Tuning a nanobody against bacterial translation initiation factor IF-1

The starting design is a nanobody that lies against the strands of bacterial translation initiation factor IF-1, with its CDR3 loop reaching toward a neighboring helix. All structures and outcomes here come from model predictions, so experiments might show different effects on binding.

Target sequence: MAKEELIEMEGKVTNVLRNQCYRVELENGKEVHAYTSGKMRRFRIRIVLGDKVILEMSPYDLTKGRINYRVKN

Starting nanobody: QWQLVESGGGLVQAGGSLRLSCTASGFIFSSLILGWYRQTAGNEREWVAFINTRGSTNYADSVEGRFTISRDNAKNTVYLQMNSLKPEDTAVYYCAAIDLNERTAEATIYWGQGTPVTVSS

Predicted structure:
Amino acid sequence: MAKEELIEMEGKVTNVLRNQCYRVELENGKEVHAYTSGKMRRFRIRIVLGDKVILEMSPYDLTKGRINYRVKN
Amino acid sequence: QWQLVESGGGLVQAGGSLRLSCTASGFIFSSLILGWYRQTAGNEREWVAFINTRGSTNYADSVEGRFTISRDNAKNTVYLQMNSLKPEDTAVYYCAAIDLNERTAEATIYWGQGTPVTVSS
Repeated sequence: MAKEELIEMEGKVTNVLRNQCYRVELENGKEVHAYTSGKMRRFRIRIVLGDKVILEMSPYDLTKGRINYRVKN
Repeated sequence: QWQLVESGGGLVQAGGSLRLSCTASGFIFSSLILGWYRQTAGNEREWVAFINTRGSTNYADSVEGRFTISRDNAKNTVYLQMNSLKPEDTAVYYCAAIDLNERTAEATIYWGQGTPVTVSS
């Protein structure tokens, strides 16, 4: 069995907030507060309303996620 | 050129089991996040399960406890073991491969053609 591991989820950005933060609607219908990873900041990835993203979430706090990738369309 | 080829779909009675397979080519398979989605006529595609590069899994609430996703990196294949099937599991099941680009922090989702599953009562 996998021990304490983070969960990857896909979501869609529903609101752009201050300080590289976003609201994201997950594929399960729930909305979470998300922030970009240090990797995305170093690469200066722009995330806009409606973008699909891949998030990393802790099973201990399902209200927050870290955005690691923007899905290319 | 890449391919994702699903197999294992078919007709099964409620309470039965099916095992879906998806074989990938043209990818570095060990670096993919893999998943299964399903779609019924007139509805949006529904997420079923993911398995990440480390083998960690997550599932939609509607299938947790009944479905198991697994991967065999030596065979470039991801599986979905579907147990205790219900009529509401009837759908076309799609394999998804999520290719992560570390240099750009972008992800691309690739889709198979789908394999139909019918669960009769």

Numbering is sequential along each chain, not by an antibody scheme. In CDR3, Ala105 and Ala107 pair backbone to backbone with the target's Arg70 to Lys72 segment, while Ile98, Leu100 and Ile109 rest on target Ile54, Tyr69 and Val71, respectively. CDR2 follows the target from Glu5 to Met9, and framework residues Tyr37 and Trp47 reach target Met9, Glu10 and Glu27. Each variant is made from, and compared with, the best design so far, called the baseline.

The mutation A105L, in CDR3, is predicted to improve binding. Alanine's side chain meets only target Phe43, whereas leucine also reaches Lys39, Met40, Ile45 and Tyr69 and keeps the backbone hydrogen bond to Arg70. The larger nonpolar group probably fills a hydrophobic hollow beside the helix. This variant becomes the baseline.

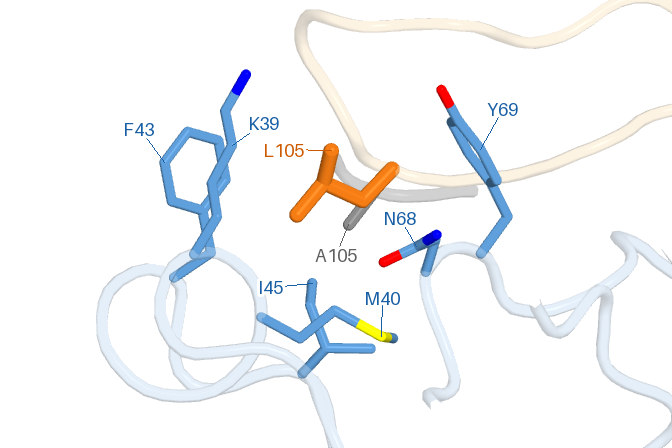
A105L, with the old side chain in gray, the new one in orange, and target Lys39, Met40, Phe43, Ile45, Asn68 and Tyr69 in blue. Here and below, any dashes link polar atoms that lie close in one sampled model; only those that persist from model to model count as bonds in the text.

I98D, also in CDR3, is strongly disfavored by the calculation. Isoleucine sits against target Ile54, but the aspartate variant cannot be placed reliably on the target. A likely reason is the cost of stripping water from a charged group beside a nonpolar side chain. Ile98 stays.

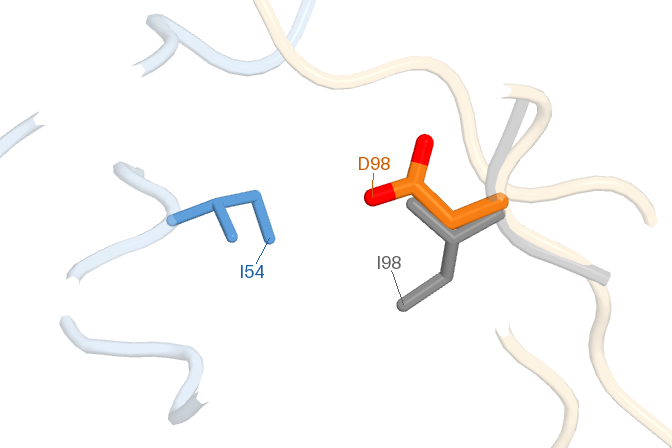
I98D, overlaid on the earlier design's pose, beside target Ile54.

In CDR2, R54K leaves predicted binding about the same. In the baseline, arginine only grazes target Leu6 and Glu8; lysine makes a backbone hydrogen bond with target Lys3. Either long, positive side chain seems acceptable here, and the mutation is not carried forward.

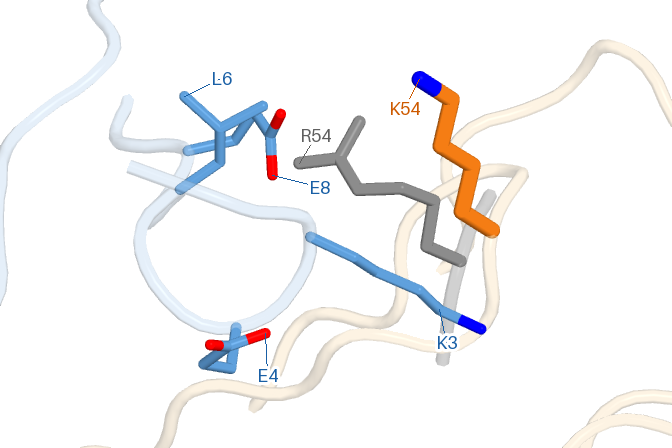
R54K near target Lys3, Glu4, Leu6 and Glu8.

L105G underperforms by a wide margin in silico. It removes the side chain that nestles among target Met40, Phe43 and Ile45, and no dependable binding pose emerges. Glycine probably both empties the hollow and loosens the backbone that pairs with target Arg70. Leucine is retained.

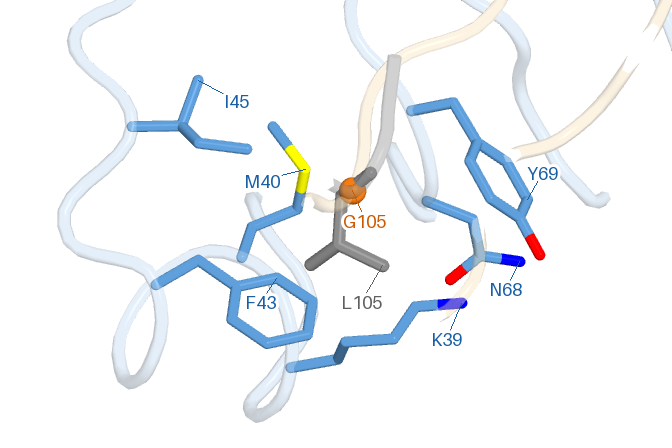
L105G among target Lys39, Met40, Phe43, Ile45, Asn68 and Tyr69.

A variant combining S56A in CDR2 with E102K in CDR3 is superior by the score. Position 56 trades a faint contact with target Leu6 for one with Ile7. Glu102 has a salt bridge to target Lys39 and a hydrogen bond and packing with Tyr69, while Lys102 has just a backbone hydrogen bond with Lys39. Elsewhere, binder Tyr37 settles against target Glu27, and binder Asn52 gains a hydrogen bond to the backbone of target Leu6. A small reseating may outweigh the lost salt bridge, though neither mutation can be credited alone. Both enter the baseline.

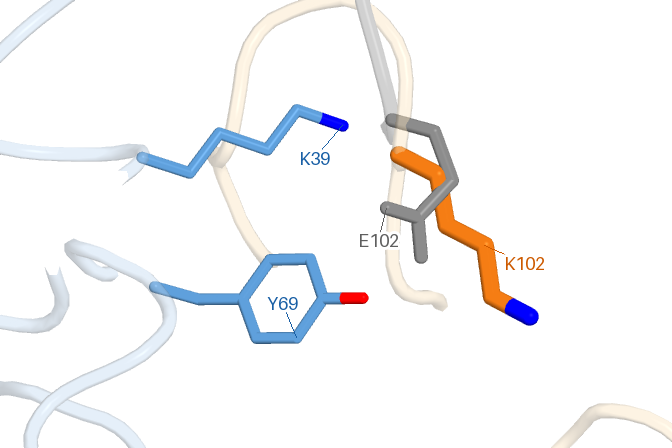
E102K beside target Lys39 and Tyr69.

The calculation is essentially indifferent to N58T in CDR2. Asparagine brushes target Ile7 and Met9, and threonine, with its methyl group, fits more closely against them. The closer contact brings no clear advantage, so Asn58 remains.

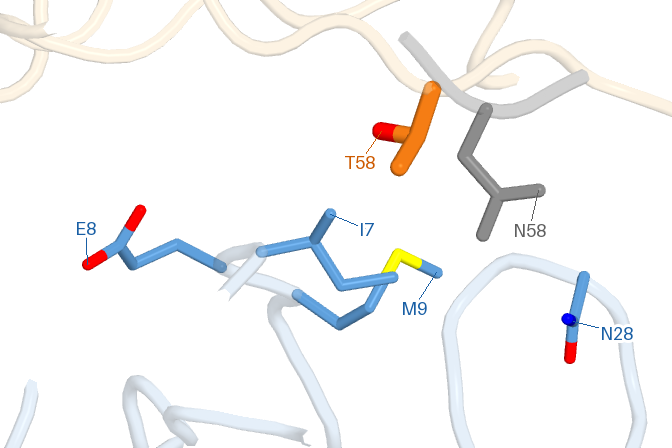
N58T with target Ile7, Glu8, Met9 and Asn28.

E106W, in CDR3, performs on a par with the baseline in silico. Glutamate forms a salt bridge with target Arg70 and leans on Lys72, whereas tryptophan lies across Arg70, Val71 and Lys72. Broader packing may offset the lost charge pairing. Glu106 is kept.

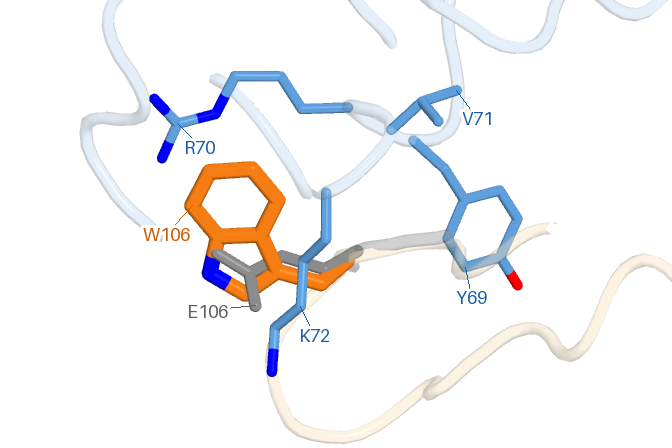
E106W along target Tyr69, Arg70, Val71 and Lys72.

N101Y, in the same loop, is predicted to impair binding. Old and new side chains alike only skim target Tyr69, and binder Ile109 even gains a contact with target Glu10. The contacts do not explain the decline, and the variant is dropped.

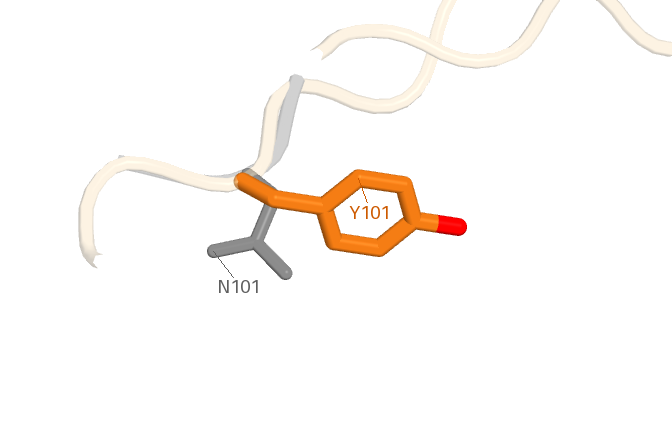
N101Y, with no target residue close enough to be drawn.

N58G is inferior by the score. The light contact with target Ile7 and Met9 disappears, as does the hydrogen bond from binder Asn52 to the backbone of target Leu6. Since threonine is tolerated here, a small side chain may be enough to steady CDR2 where glycine cannot. The baseline stands.

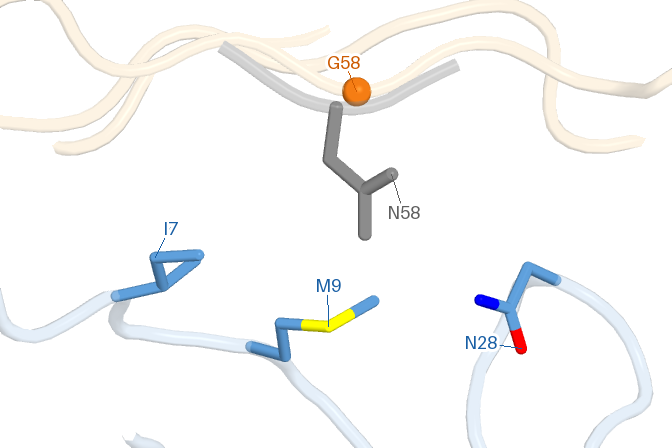
N58G near target Ile7, Met9 and Asn28.

Together, L105S and A107I are predicted to impair binding severely. In the baseline, Leu105 lies against the target's helix, Ala107 rests on target Val71, and both make backbone hydrogen bonds to the target. The variant has no trustworthy pose. Serine may be too small and polar for the hollow, and isoleucine may crowd the paired backbones, but their effects cannot be separated. Neither is kept.

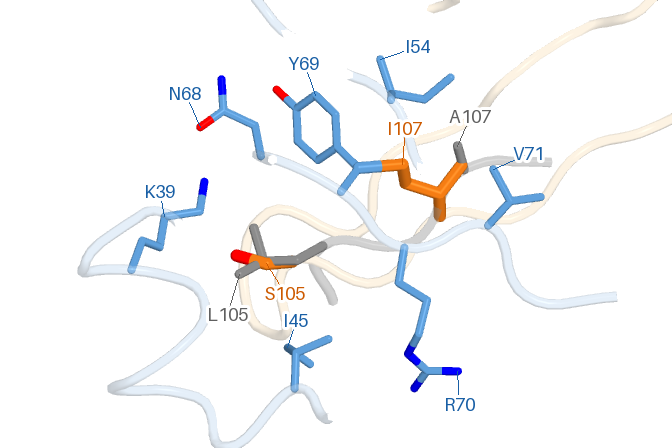
L105S and A107I with target Lys39, Ile45, Ile54 and Asn68 through Val71.

The pair A56S and L105A, which restores two starting residues, underperforms in silico. Position 56 shifts its glancing contact from target Ile7 to Glu5 and Leu6. Ala105 keeps the backbone bond to target Arg70 but gives up leucine's packing. Binder Tyr37 also loses its packing against target Glu27, and binder Asn52 its bond to target Leu6. The earlier A105L result suggests that losing leucine accounts for at least part of the decline. Ala56 and Leu105 stay.

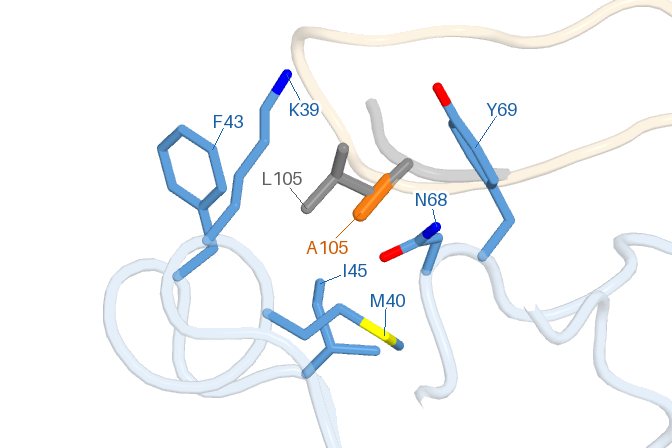
L105A facing target Lys39, Met40, Phe43, Ile45, Asn68 and Tyr69.

I109T, near the end of CDR3, is favored by the calculation. Isoleucine rests on target Val71, while threonine merely brushes Glu10, and binder Tyr37 loses its hydrogen bond to that glutamate. These contacts do not account for the gain, although a smaller, polar residue may suit the charged surroundings. Thr109 joins the baseline.

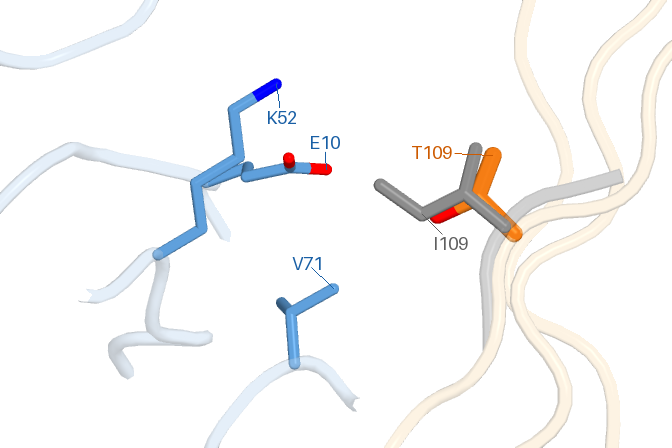
I109T near target Glu10, Lys52 and Val71.

S31T, in CDR1, is about level with the baseline by the score. Neither serine nor threonine makes lasting contact with the target, so the extra methyl group presumably has little to act on. Ser31 remains.

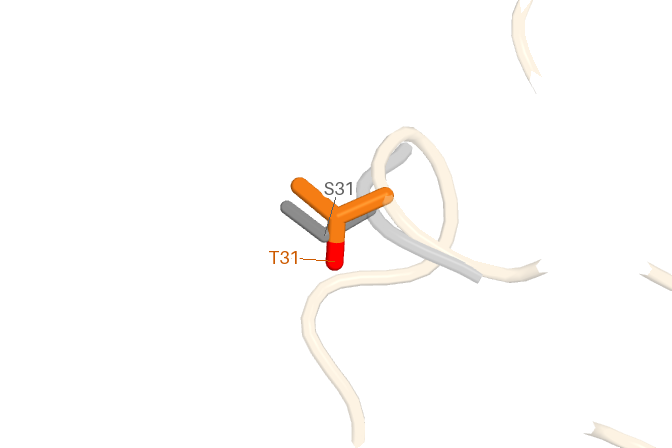
S31T, with no target residue near enough to show.

The CDR3 mutations L100F and R103W together are far inferior by the score. Leu100 contacts target Tyr69, and phenylalanine adds Ile54, while position 103 only grazes target Phe43 with either side chain. Meanwhile, binder Phe50 loses its packing against target Met9. The added bulk may shift the nanobody on the target, though either mutation could be responsible. Both are discarded.

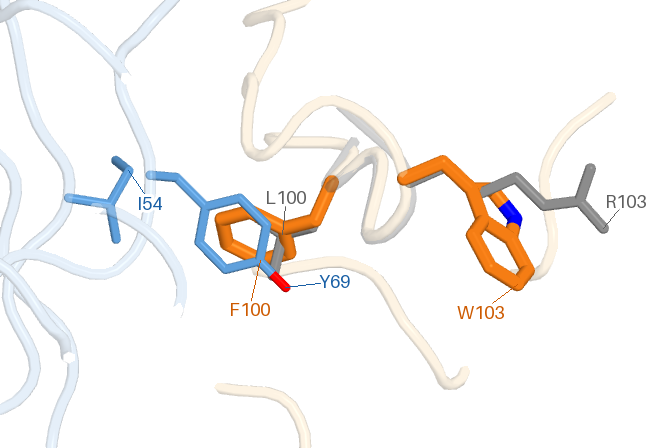
L100F and R103W with target Ile54 and Tyr69.

T57V, in CDR2, makes no appreciable difference in silico. Threonine and valine are similar in shape, and each makes only marginal contact with target Ile7, suggesting that the hydroxyl contributes little. The baseline is unchanged.

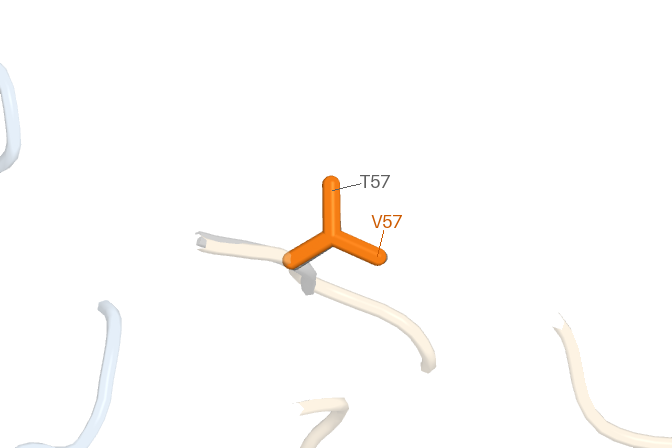
T57V, with no target residue within drawing range.

I33L in CDR1, combined with N101D in CDR3, outperforms the baseline in silico. Leucine lies against target Glu8 as isoleucine does, and aspartate skims target Tyr69 as asparagine does. The unchanged contacts neither explain the improvement nor reveal which mutation supplies it. Both are adopted.

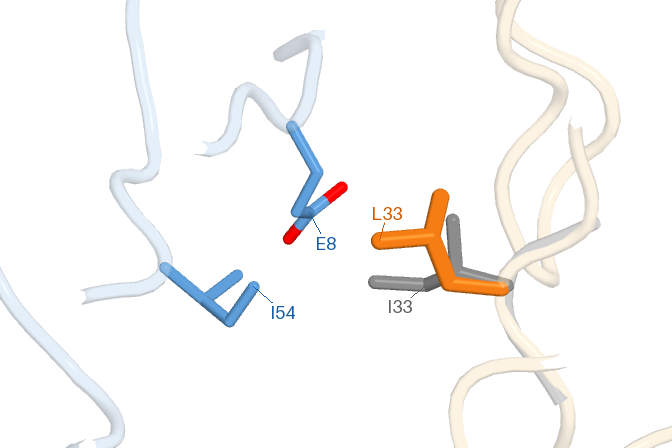
I33L beside target Glu8 and Ile54.

This last variant is the best design overall and is far superior to the start by the score. It carries I33L, S56A, N101D, E102K, A105L and I109T, and its interface is predicted with confidence.

Final nanobody: QWQLVESGGGLVQAGGSLRLSCTASGFIFSSLLLGWYRQTAGNEREWVAFINTRGATNYADSVEGRFTISRDNAKNTVYLQMNSLKPEDTAVYYCAAIDLDKRTLEATTYWGQGTPVTVSS

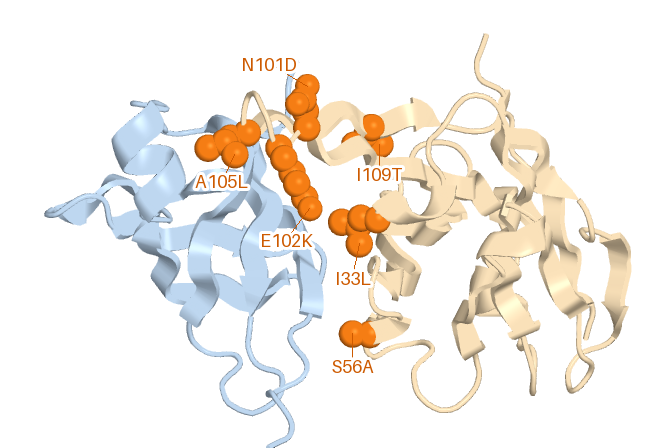
The final complex, with the target in pale blue, the nanobody in pale orange, and side chains that differ from the start as orange spheres.

Against IF-1, the predictions favor a CDR3 that pairs its backbone with target Arg70 and Lys72 and surrounds that pairing with nonpolar side chains. The clearest preferences are leucine at binder position 105, against target Met40, Phe43 and Ile45, and a hydrophobic residue such as isoleucine at 98, against target Ile54. Binder Leu100 and Ala107 cover target Tyr69 and Val71, while position 106 accepts either glutamate or tryptophan beside target Arg70.

Across the rest of the modelled interface, the binder's aromatic Tyr37, Trp47 and Phe50 cover the patch around target Met9 and Glu27, and binder Asn52 supplies hydrogen bonds to target Leu6 and Glu8, though no variant tests these positions. The predictions also favor threonine at binder position 109, asparagine or threonine at 58 and, as pairs, Ala56 with Lys102 and Leu33 with Asp101. They disfavor aspartate at 98, small residues at 105, glycine at 58, tyrosine at 101, and large aromatics at 100 and 103 together.